The target is a gamma-glutamylcyclotransferase family protein from Spirosomataceae, or possibly one domain of it.

Target sequence: MEKLYNLFTYGTLMQGFDNPYARKLRLSANYIGKGYFNGKLFRVEWYPGALYEPDAPTRVHGEIYQLNSLEILNELDEYEDVLEDEAASLYVRKVVPVRCSQELVRDSQEVIIPCWAYLYNQPVTDLPLIENGYFKTTP

The site combines strand residues, including the target's Ile32, Val95, Arg99 and Val111 to Pro114, with loops around its Leu4 and Arg106. The binder is a nanobody, numbered sequentially rather than by an antibody scheme.

Starting binder: EVQLVESGGGLVQTGGSLRLSCTASGSISSFNTVGWYRQVPGTQYELVAGIFDEDFKFYEDSVKGRFTISRDNAKNTLYLQMNSLKPEDTGMYYCAGYSFSIGYLSWGQGTQVTVSS

Folding the sequences together gives this model.
């Protein structure tokens, strides 16, 4: 396993959500800030699914965490239904370049932080697009 | 405040090589992330290559196998060896470092790389 301690979350693991895995993440990681990657965000049900598409005109917004240990990824993989058979997995965990805005240097410059992210791995054809790229607790 | 200063850019023909250097005014290891960014005018900055945490290296797909990032802690210098250069690699290249603990970002002035046909 590559030793990358950065995790980007855009769904039910974010600070605004109260579930056992979101609480575990907050206890096991340091919140770094907000960021986004170029891609598409869909509403699946009460939870979202994102595709990483670097050329997309839309963005997926979320939160960046620095993990205290990589072991929490095993628990998060279970929560996200990541399987050894990638084709059967609901989500797959991949490294994506996340853009994190900083106000202290040049206008509009963004630091890019490679992060683990859980990307949706099932068909999206009939799923509503969340055009602004922000998932919220109340639809 | 750690300042970063780039050097090594220039004009080179397709297939050529360049080595970029980025010298830090203080400890380069004070950054959680250090890397090389590039911009073609009218586009977003892209991370070309970076070193994160203990020594995790990241490369943009288009440069994998052609570019190599390295760090010399004794000289507080970050390097980017660019081989097999293509016209698509043309752009302004920046060295940048970010510290999560203090929220500090240092971004260099840039060095131009131009790859001619």
């Amino acid at each position: 396993m590559e030793k990358l301690y950065n995790l980007f979350t855009y769904g039910t693991l974010m600070q605004g959500f109260d579930n056992p895995y979101a609480r575990k993440l907050r206890l096991s990681a340091n919140y770094i800030g907000k960021g986004y990657f170029n891609g598409k965000l869909f509403r699946v049900e009460w939870y979202p699914g994102a595709l990483y598409e670097p050329d997309a005109p839309t963005r997926v917004h979320g939160e960046i965490y620095q993990l205290n240990s990589l072991e929490i990824l095993n628990e998060l993989d279970e929560y996200e239904d990541v399987l050894e058979d990638e084709a059967a997995s609901l989500y797959v965990r991949k490294v994506v370049p996340v853009r994190c805005s900083q106000e202290l240097v040049r206008d509009s410059q963004e630091v890019i932080i490679p992060c683990w992210a859980y990307l949706y791995n099932q068909p999206v054809t009939d799923l509503p697009l969340i055009e602004n790229g922000y998932f919220k607790t109340t639809p | 405040e750690v300042q970063l200063v780039e050097s090594g850019g220039g004009l080179v023909q397709t297939g050529g090589s360049l080595r970029l250097s980025c010298t830090a005014s203080g400890s380069i290891s004070s950054f959680n992330t250090v890397g090389w960014y590039r911009q073609v005018p009218g586009t977003q900055y892209e991370l070309v290559a970076g070193i994160f945490d203990e020594d995790f290296k990241f490369y943009e797909d288009s440069v994998k196998g052609r570019f190599t990032i390295s760090r010399d802690n004794a000289k507080n210098t970050l390097y980017l060896q660019m081989n097999s250069l293509k016209p698509e690699d043309t752009g302004m290249y920046y060295c940048a470092g970010y510290s999560f603990s203090i929220g500090y970002l240092s971004w260099g002035q840039g060095t131009q790389v131009t790859v001619s046909s």

All structures and changes in binding here come from computation, not measurement. Each variant makes replacements in the parent sequence, the best binder so far, and is compared with it.

Is the Asn32Asp version a better binder than the parent sequence? No, they are predicted to be on par, and the parent stays. In CDR1, Asn32 only grazes the target's Gln66 and aspartate finds no lasting partner, so little seems at stake.

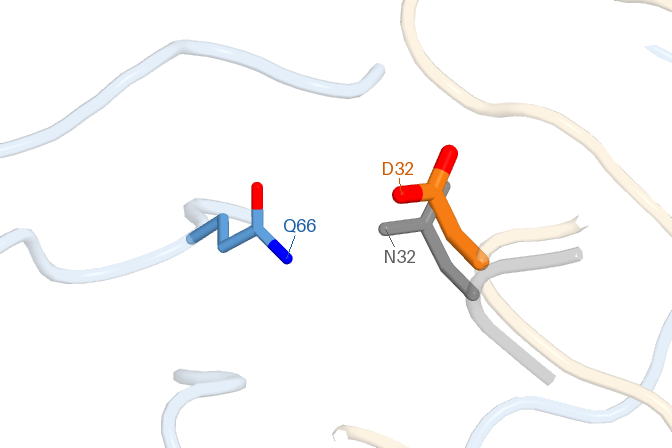
Asn32Asp beside the target's Gln66, with the old side chain gray, the new one orange and target residues blue. The close-ups each come from a single predicted structure, whose polar contacts are dashed; the description keeps to bonds found in a majority of the models.

Is the Gly103Leu variant a weaker or stronger partner? Stronger, the prediction suggests, and it becomes the parent. This CDR3 position trades a faint contact with the target's Leu104 for an equally faint one with its Gln102, which does not explain the gain.

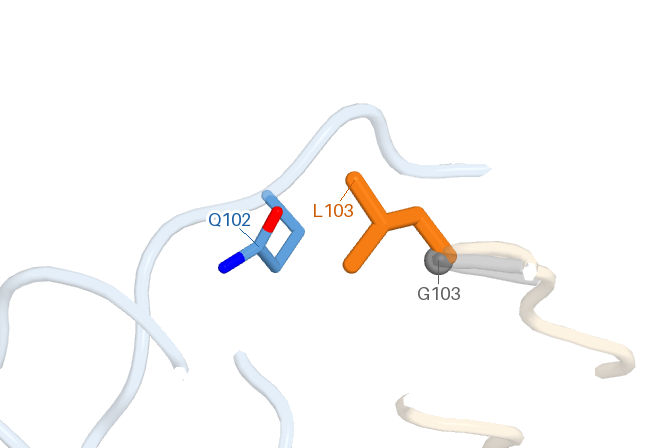
Gly103Leu with the target's Gln102.

After Phe58Gly/Tyr98Lys/Phe100Tyr/Leu103Lys, does the binder bind more or less avidly? Far less avidly, by prediction, with no reliable docking. In the parent, Phe58 rests on the target's Val95, Pro97 and Pro114, Tyr98 on its Val111, and Phe100 on its Ile32, Gln66 and Ile113. Removing a ring and adding charges probably suits this greasy surface badly, though no single replacement can be blamed.

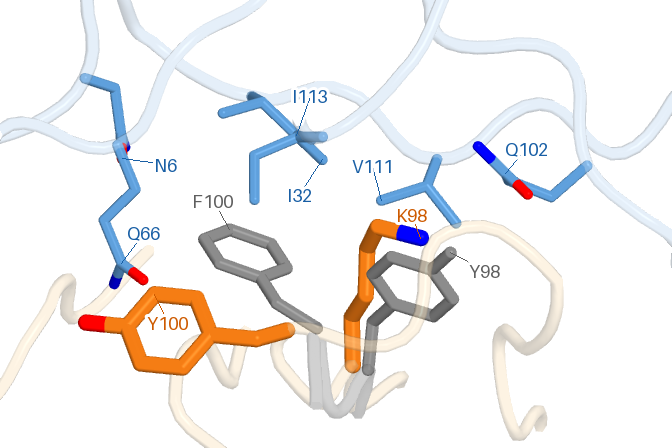
Phe100Tyr and Tyr98Lys overlaid on the parent's pose, near the target's Ile32, Val111 and Ile113.

True or false: Asn32His/Phe52Leu/Phe56Val/Leu105Phe strengthens binding. False; predicted binding is much weaker, and the binder's placement becomes uncertain. In the parent's CDR2, Phe52 covers the target's Pro114 and Phe56 its Glu2 and Leu4, while the other two positions scarcely make contact. Shrinking both rings is a plausible cause.

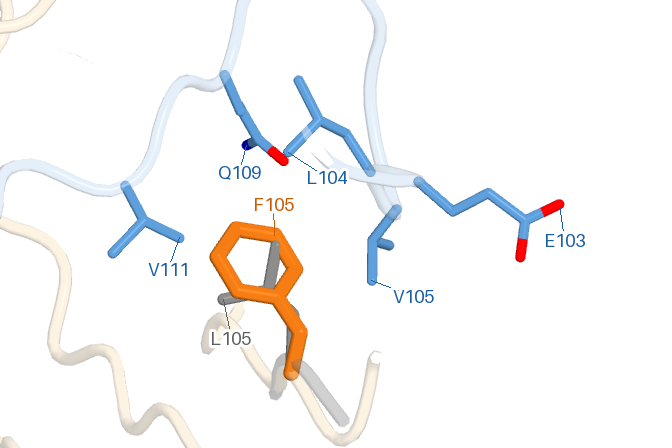
Leu105Phe overlaid on the parent's pose, near the target's Val105 and Val111.

True or false: Asn32Asp/Thr33Phe/Phe58Tyr/Tyr98Phe would boost affinity. True, computed affinity rises, and all four carry forward. Phe33 reaches the target's Pro114, where threonine had no steady contact. Tyr58 keeps its predecessor's partners, and Phe98 adds the target's Val105 to Val111. The binder shifts, moving its Phe52 from the target's Pro114 to Leu4 and Asn6. Wider nonpolar coverage may help, but the credit is shared.

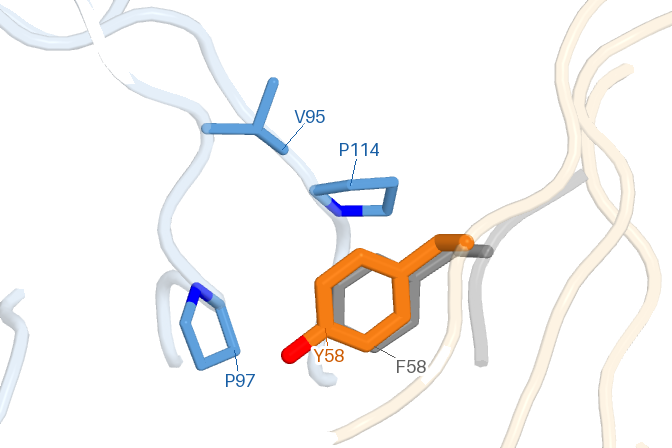
Phe58Tyr with the target's Val95, Pro97 and Pro114.

How does Phe56Asn/Phe100Trp/Tyr104Glu alter the interaction? It is greatly diminished in the model, which finds no convincing arrangement. The parent's Phe56 spans the target's Glu2 to Leu4, Val95 and Pro114, Phe100 meets its Asn6 and Ile113, and Tyr104 leans on its Arg106. Two rings turn polar and the third grows, so lost packing and crowding are both possible.

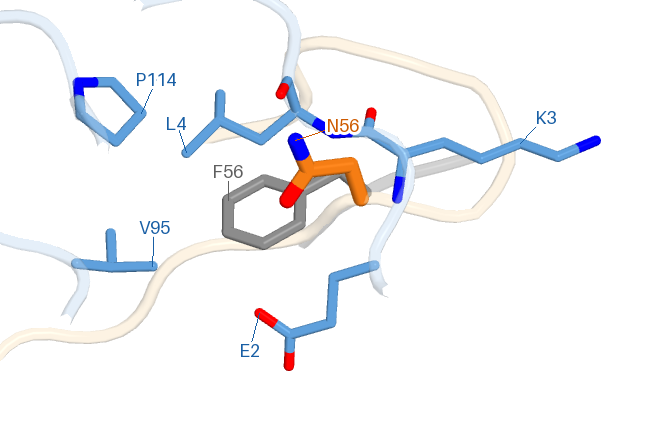
Phe56Asn overlaid on the parent's pose, near the target's Leu4, Val95 and Pro114.

Does Phe56Leu/Tyr58Met/Phe98Tyr/Tyr104Gly make a better binder than the parent? No, a far poorer one is predicted, without a trustworthy pose. Leucine and methionine are hydrophobic, but may not match the flat rings lying over the target's Val95 and Pro114. The new hydroxyl near its Val111 and the ring removed from its Arg106 could also contribute.

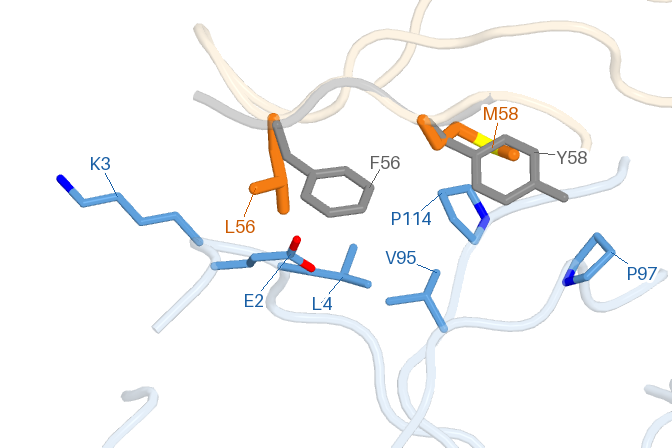
Phe56Leu and Tyr58Met overlaid on the parent's pose, near the target's Leu4, Val95, Pro97 and Pro114.

Is Phe33Val/Phe56Tyr/Tyr58Phe a weaker or stronger partner? Much weaker, according to the prediction. Val33 lets go of the target's Pro114, and Phe58 loses its Val95 and Pro97. Tyr56 hydrogen-bonds to the target's Glu2 but leaves Val95 and Pro114. The new bond apparently cannot repay the lost packing.

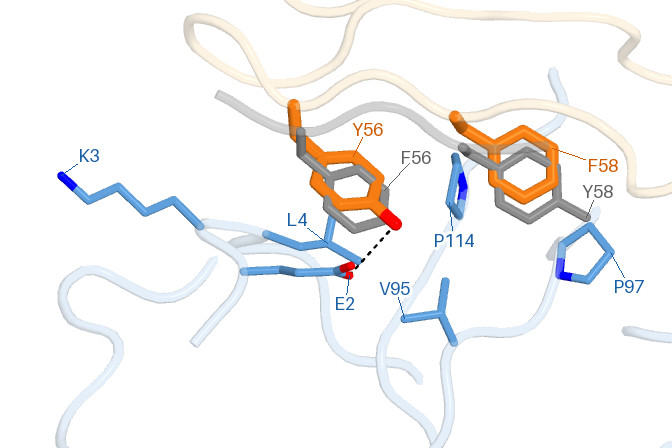
Phe56Tyr and Tyr58Phe with the target's Glu2, Leu4, Val95, Pro97 and Pro114.

After Val34Thr/Leu105Tyr, is binding more or less avid? More avid, the model suggests, and both are kept. Position 34 has no steady target contact either way. Leu105 lay against the target's Gln109 and Val111, whereas Tyr105 meets its Leu104 and hydrogen-bonds to its Val105 backbone. The binder's Asp32 and Tyr45 also gain hydrogen bonds while some packing is lost, so the source of the benefit is unclear.

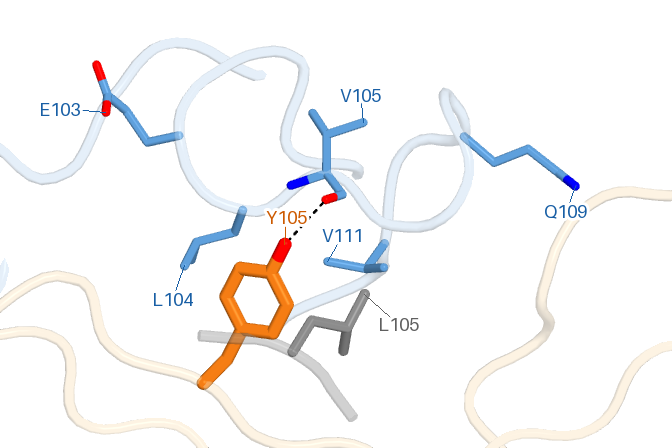
Leu105Tyr with the target's Leu104, Val105, Gln109 and Val111.

True or false: Phe56Arg strengthens binding. False; modelled binding falls sharply, with no dependable pose. Arginine could in principle pair with the target's Glu2, but the ring it replaces also covers the target's Leu4 and Val95. This lone replacement suggests that nonpolar packing matters more here.

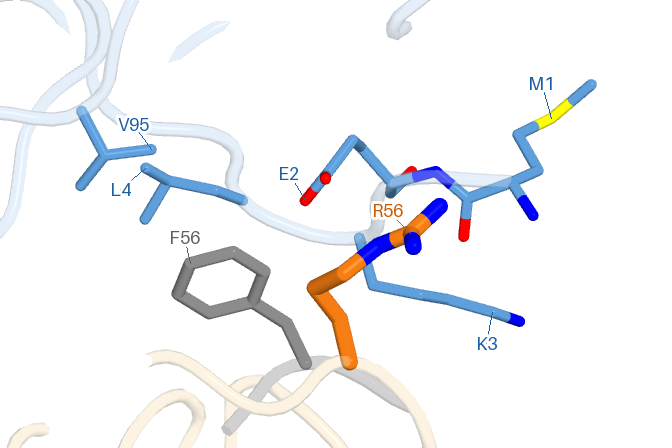
Phe56Arg with the target's Glu2, Leu4 and Val95.

True or false: Leu103Asp would raise affinity. False; predicted affinity drops steeply. The binder's Leu103 by now rests against the target's Ile32 and Glu103. Aspartate holds neither, the binder shifts, and its Phe33 and Phe100 each lose a contact. A negative charge is probably unwelcome between a hydrophobic residue and another acid.

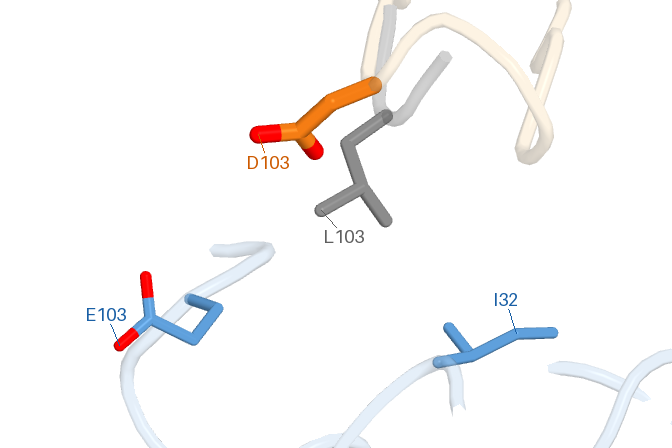
Leu103Asp with the target's Ile32 and Glu103.

What does Phe56Ile/Phe100Arg/Ser101Thr do to the interaction? It is predicted to be severely diminished, and docking becomes uncertain. Ser101 is only a marginal contact, but Phe100 sits among the target's Asn6, Ile32, Leu104 and Ile113, a likely poor home for a charge. Losing the Phe56 ring may add to the damage.

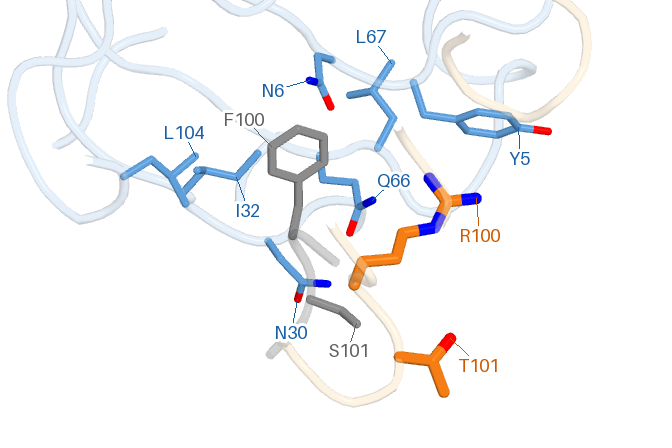
Phe100Arg and Ser101Thr overlaid on the parent's pose, near the target's Asn6, Ile32, Gln66 and Leu104.

Is the Phe52Leu/Phe56Tyr version better than the parent? No, it is computed to be a poorer binder, and it docks differently. Both positions abandon the target's Leu4. Leu52 moves to its Ile112, and Tyr56 hydrogen-bonds to its backbone at Glu110 and Ile112. The two phenylalanines may together help hold the original orientation.

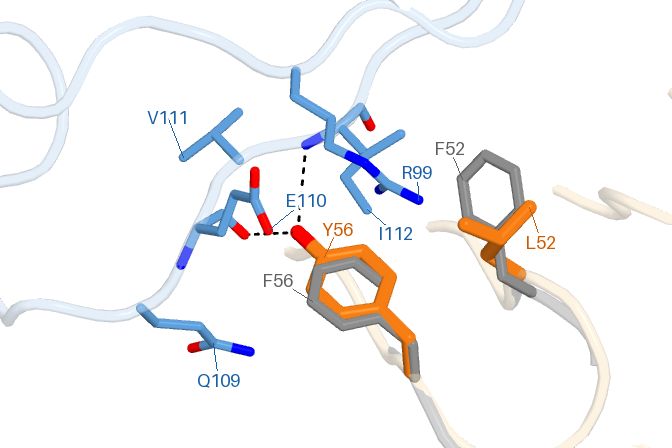
Phe56Tyr and Phe52Leu near the target's Glu110 and Ile112, with the old binder overlaid on the new pose.

Is the Glu54Ser variant a weaker or stronger partner? Stronger, by prediction, and it is the new parent. This CDR2 glutamate has no steady contact, whereas serine nestles against the target's Lys3 and hydrogen-bonds to its backbone. The binder's Asp55 loses a salt bridge to that lysine, so a short polar side chain seems worth more here than the charge pair.

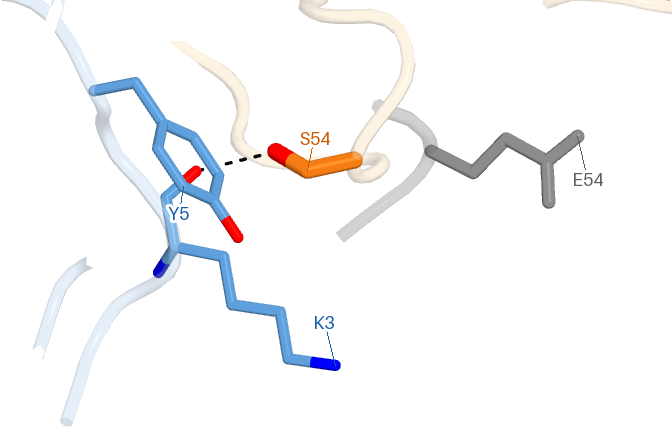
Glu54Ser with the target's Lys3 and Tyr5.

After Ser54Phe, does the binder hold the target more or less avidly? Much less avidly, the model indicates. The ring lies against the target's Lys3 and Tyr5, but the backbone hydrogen bond is gone. That loss, the added bulk, or both may be responsible.

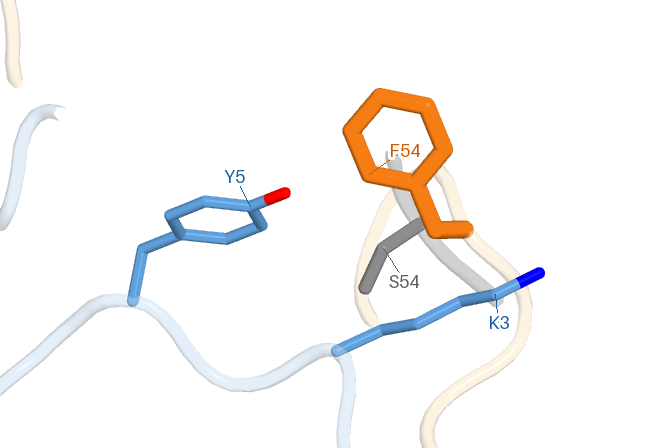
Ser54Phe with the target's Lys3 and Tyr5.

True or false: Tyr105Gly strengthens binding. False; predicted binding is essentially unchanged, and tyrosine stays. Glycine gives up the hydrogen bond to the target's Val105 backbone, while the binder's Tyr45 gains one to the target's Gln109. The tyrosine looks dispensable, which cautions against crediting it alone for the Val34Thr/Leu105Tyr gain.

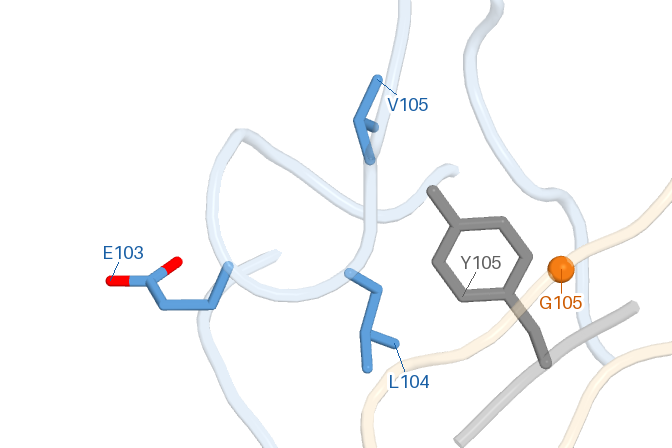
Tyr105Gly with the target's Glu103, Leu104 and Val105.

True or false: Phe33Ile/Asp55Gly/Phe98Ala would boost affinity. True, modelled affinity goes up, and all three are adopted. Ile33 stays on the target's Pro114, and position 55 has no steady contact before or after. Ala98 retains the target's Val111 but releases its Leu104 and Ile113. Meanwhile the binder's Gln44 gains a hydrogen bond to the target's Tyr36, and Tyr58 regains the target's Pro97. Less bulk may let the binder settle better, though the three effects cannot be separated.

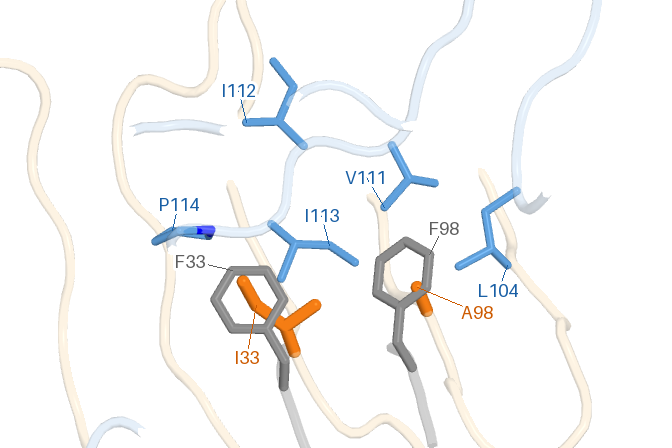
Phe98Ala and Phe33Ile with the target's Leu104, Val111, Ile113 and Pro114.

How does Phe56Trp/Ala98Val/Leu103Met change the interaction? It is diminished in the prediction, so the parent stands. Trp56 adds the target's Val95, Val98 stays on its Val111, and Met103 swaps its Glu103 and Leu104 for Ile32. The binder's Phe52 and Tyr58 each lose a contact, perhaps because larger side chains disturb the fit.

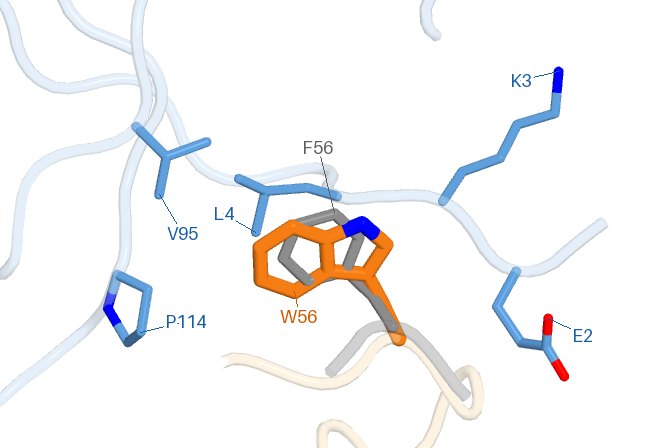
Phe56Trp with the target's Glu2, Lys3, Leu4 and Val95.

The best design overall is the Phe33Ile/Asp55Gly/Phe98Ala variant, predicted to bind far better than the start, with a confidently modelled interface. Relative to the start, it carries Asn32Asp/Thr33Ile/Val34Thr/Glu54Ser/Asp55Gly/Phe58Tyr/Tyr98Ala/Gly103Leu/Leu105Tyr.

Final binder: EVQLVESGGGLVQTGGSLRLSCTASGSISSFDITGWYRQVPGTQYELVAGIFDSGFKYYEDSVKGRFTISRDNAKNTLYLQMNSLKPEDTGMYYCAGASFSILYYSWGQGTQVTVSS

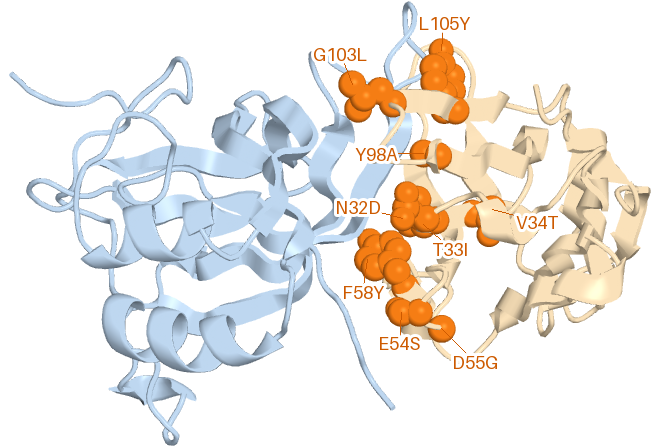
The final complex, with the target pale blue, the binder pale orange and side chains that differ from the start as orange spheres.

For this target, the predictions favor a largely hydrophobic face with a few well-placed polar groups. The binder's Phe52, Phe56, Tyr58 and Ile33 cover the patch around the target's Leu4, Pro97 and Pro114, while Phe100 covers its Ile32 and Ile113. Every variant replacing Phe52, Phe56 or Phe100 fares worse, although only Phe56 is tested alone. Binder position 54 favors serine, which reaches the target's Lys3 backbone, and position 103 favors leucine. Alanine is enough at 98, and 105 tolerates losing its side chain.

The binder's framework also contributes, though it is never varied: Tyr37 hydrogen-bonds to the target's Ile112 backbone, Leu47 rests on its Ile112 and Pro114, and Gln44, Tyr45 and Glu46 engage its Arg99, the last through a salt bridge. The predictions argue against arginine at binder position 56, aspartate at 103, phenylalanine at 54, and trading established nonpolar packing for a new polar contact.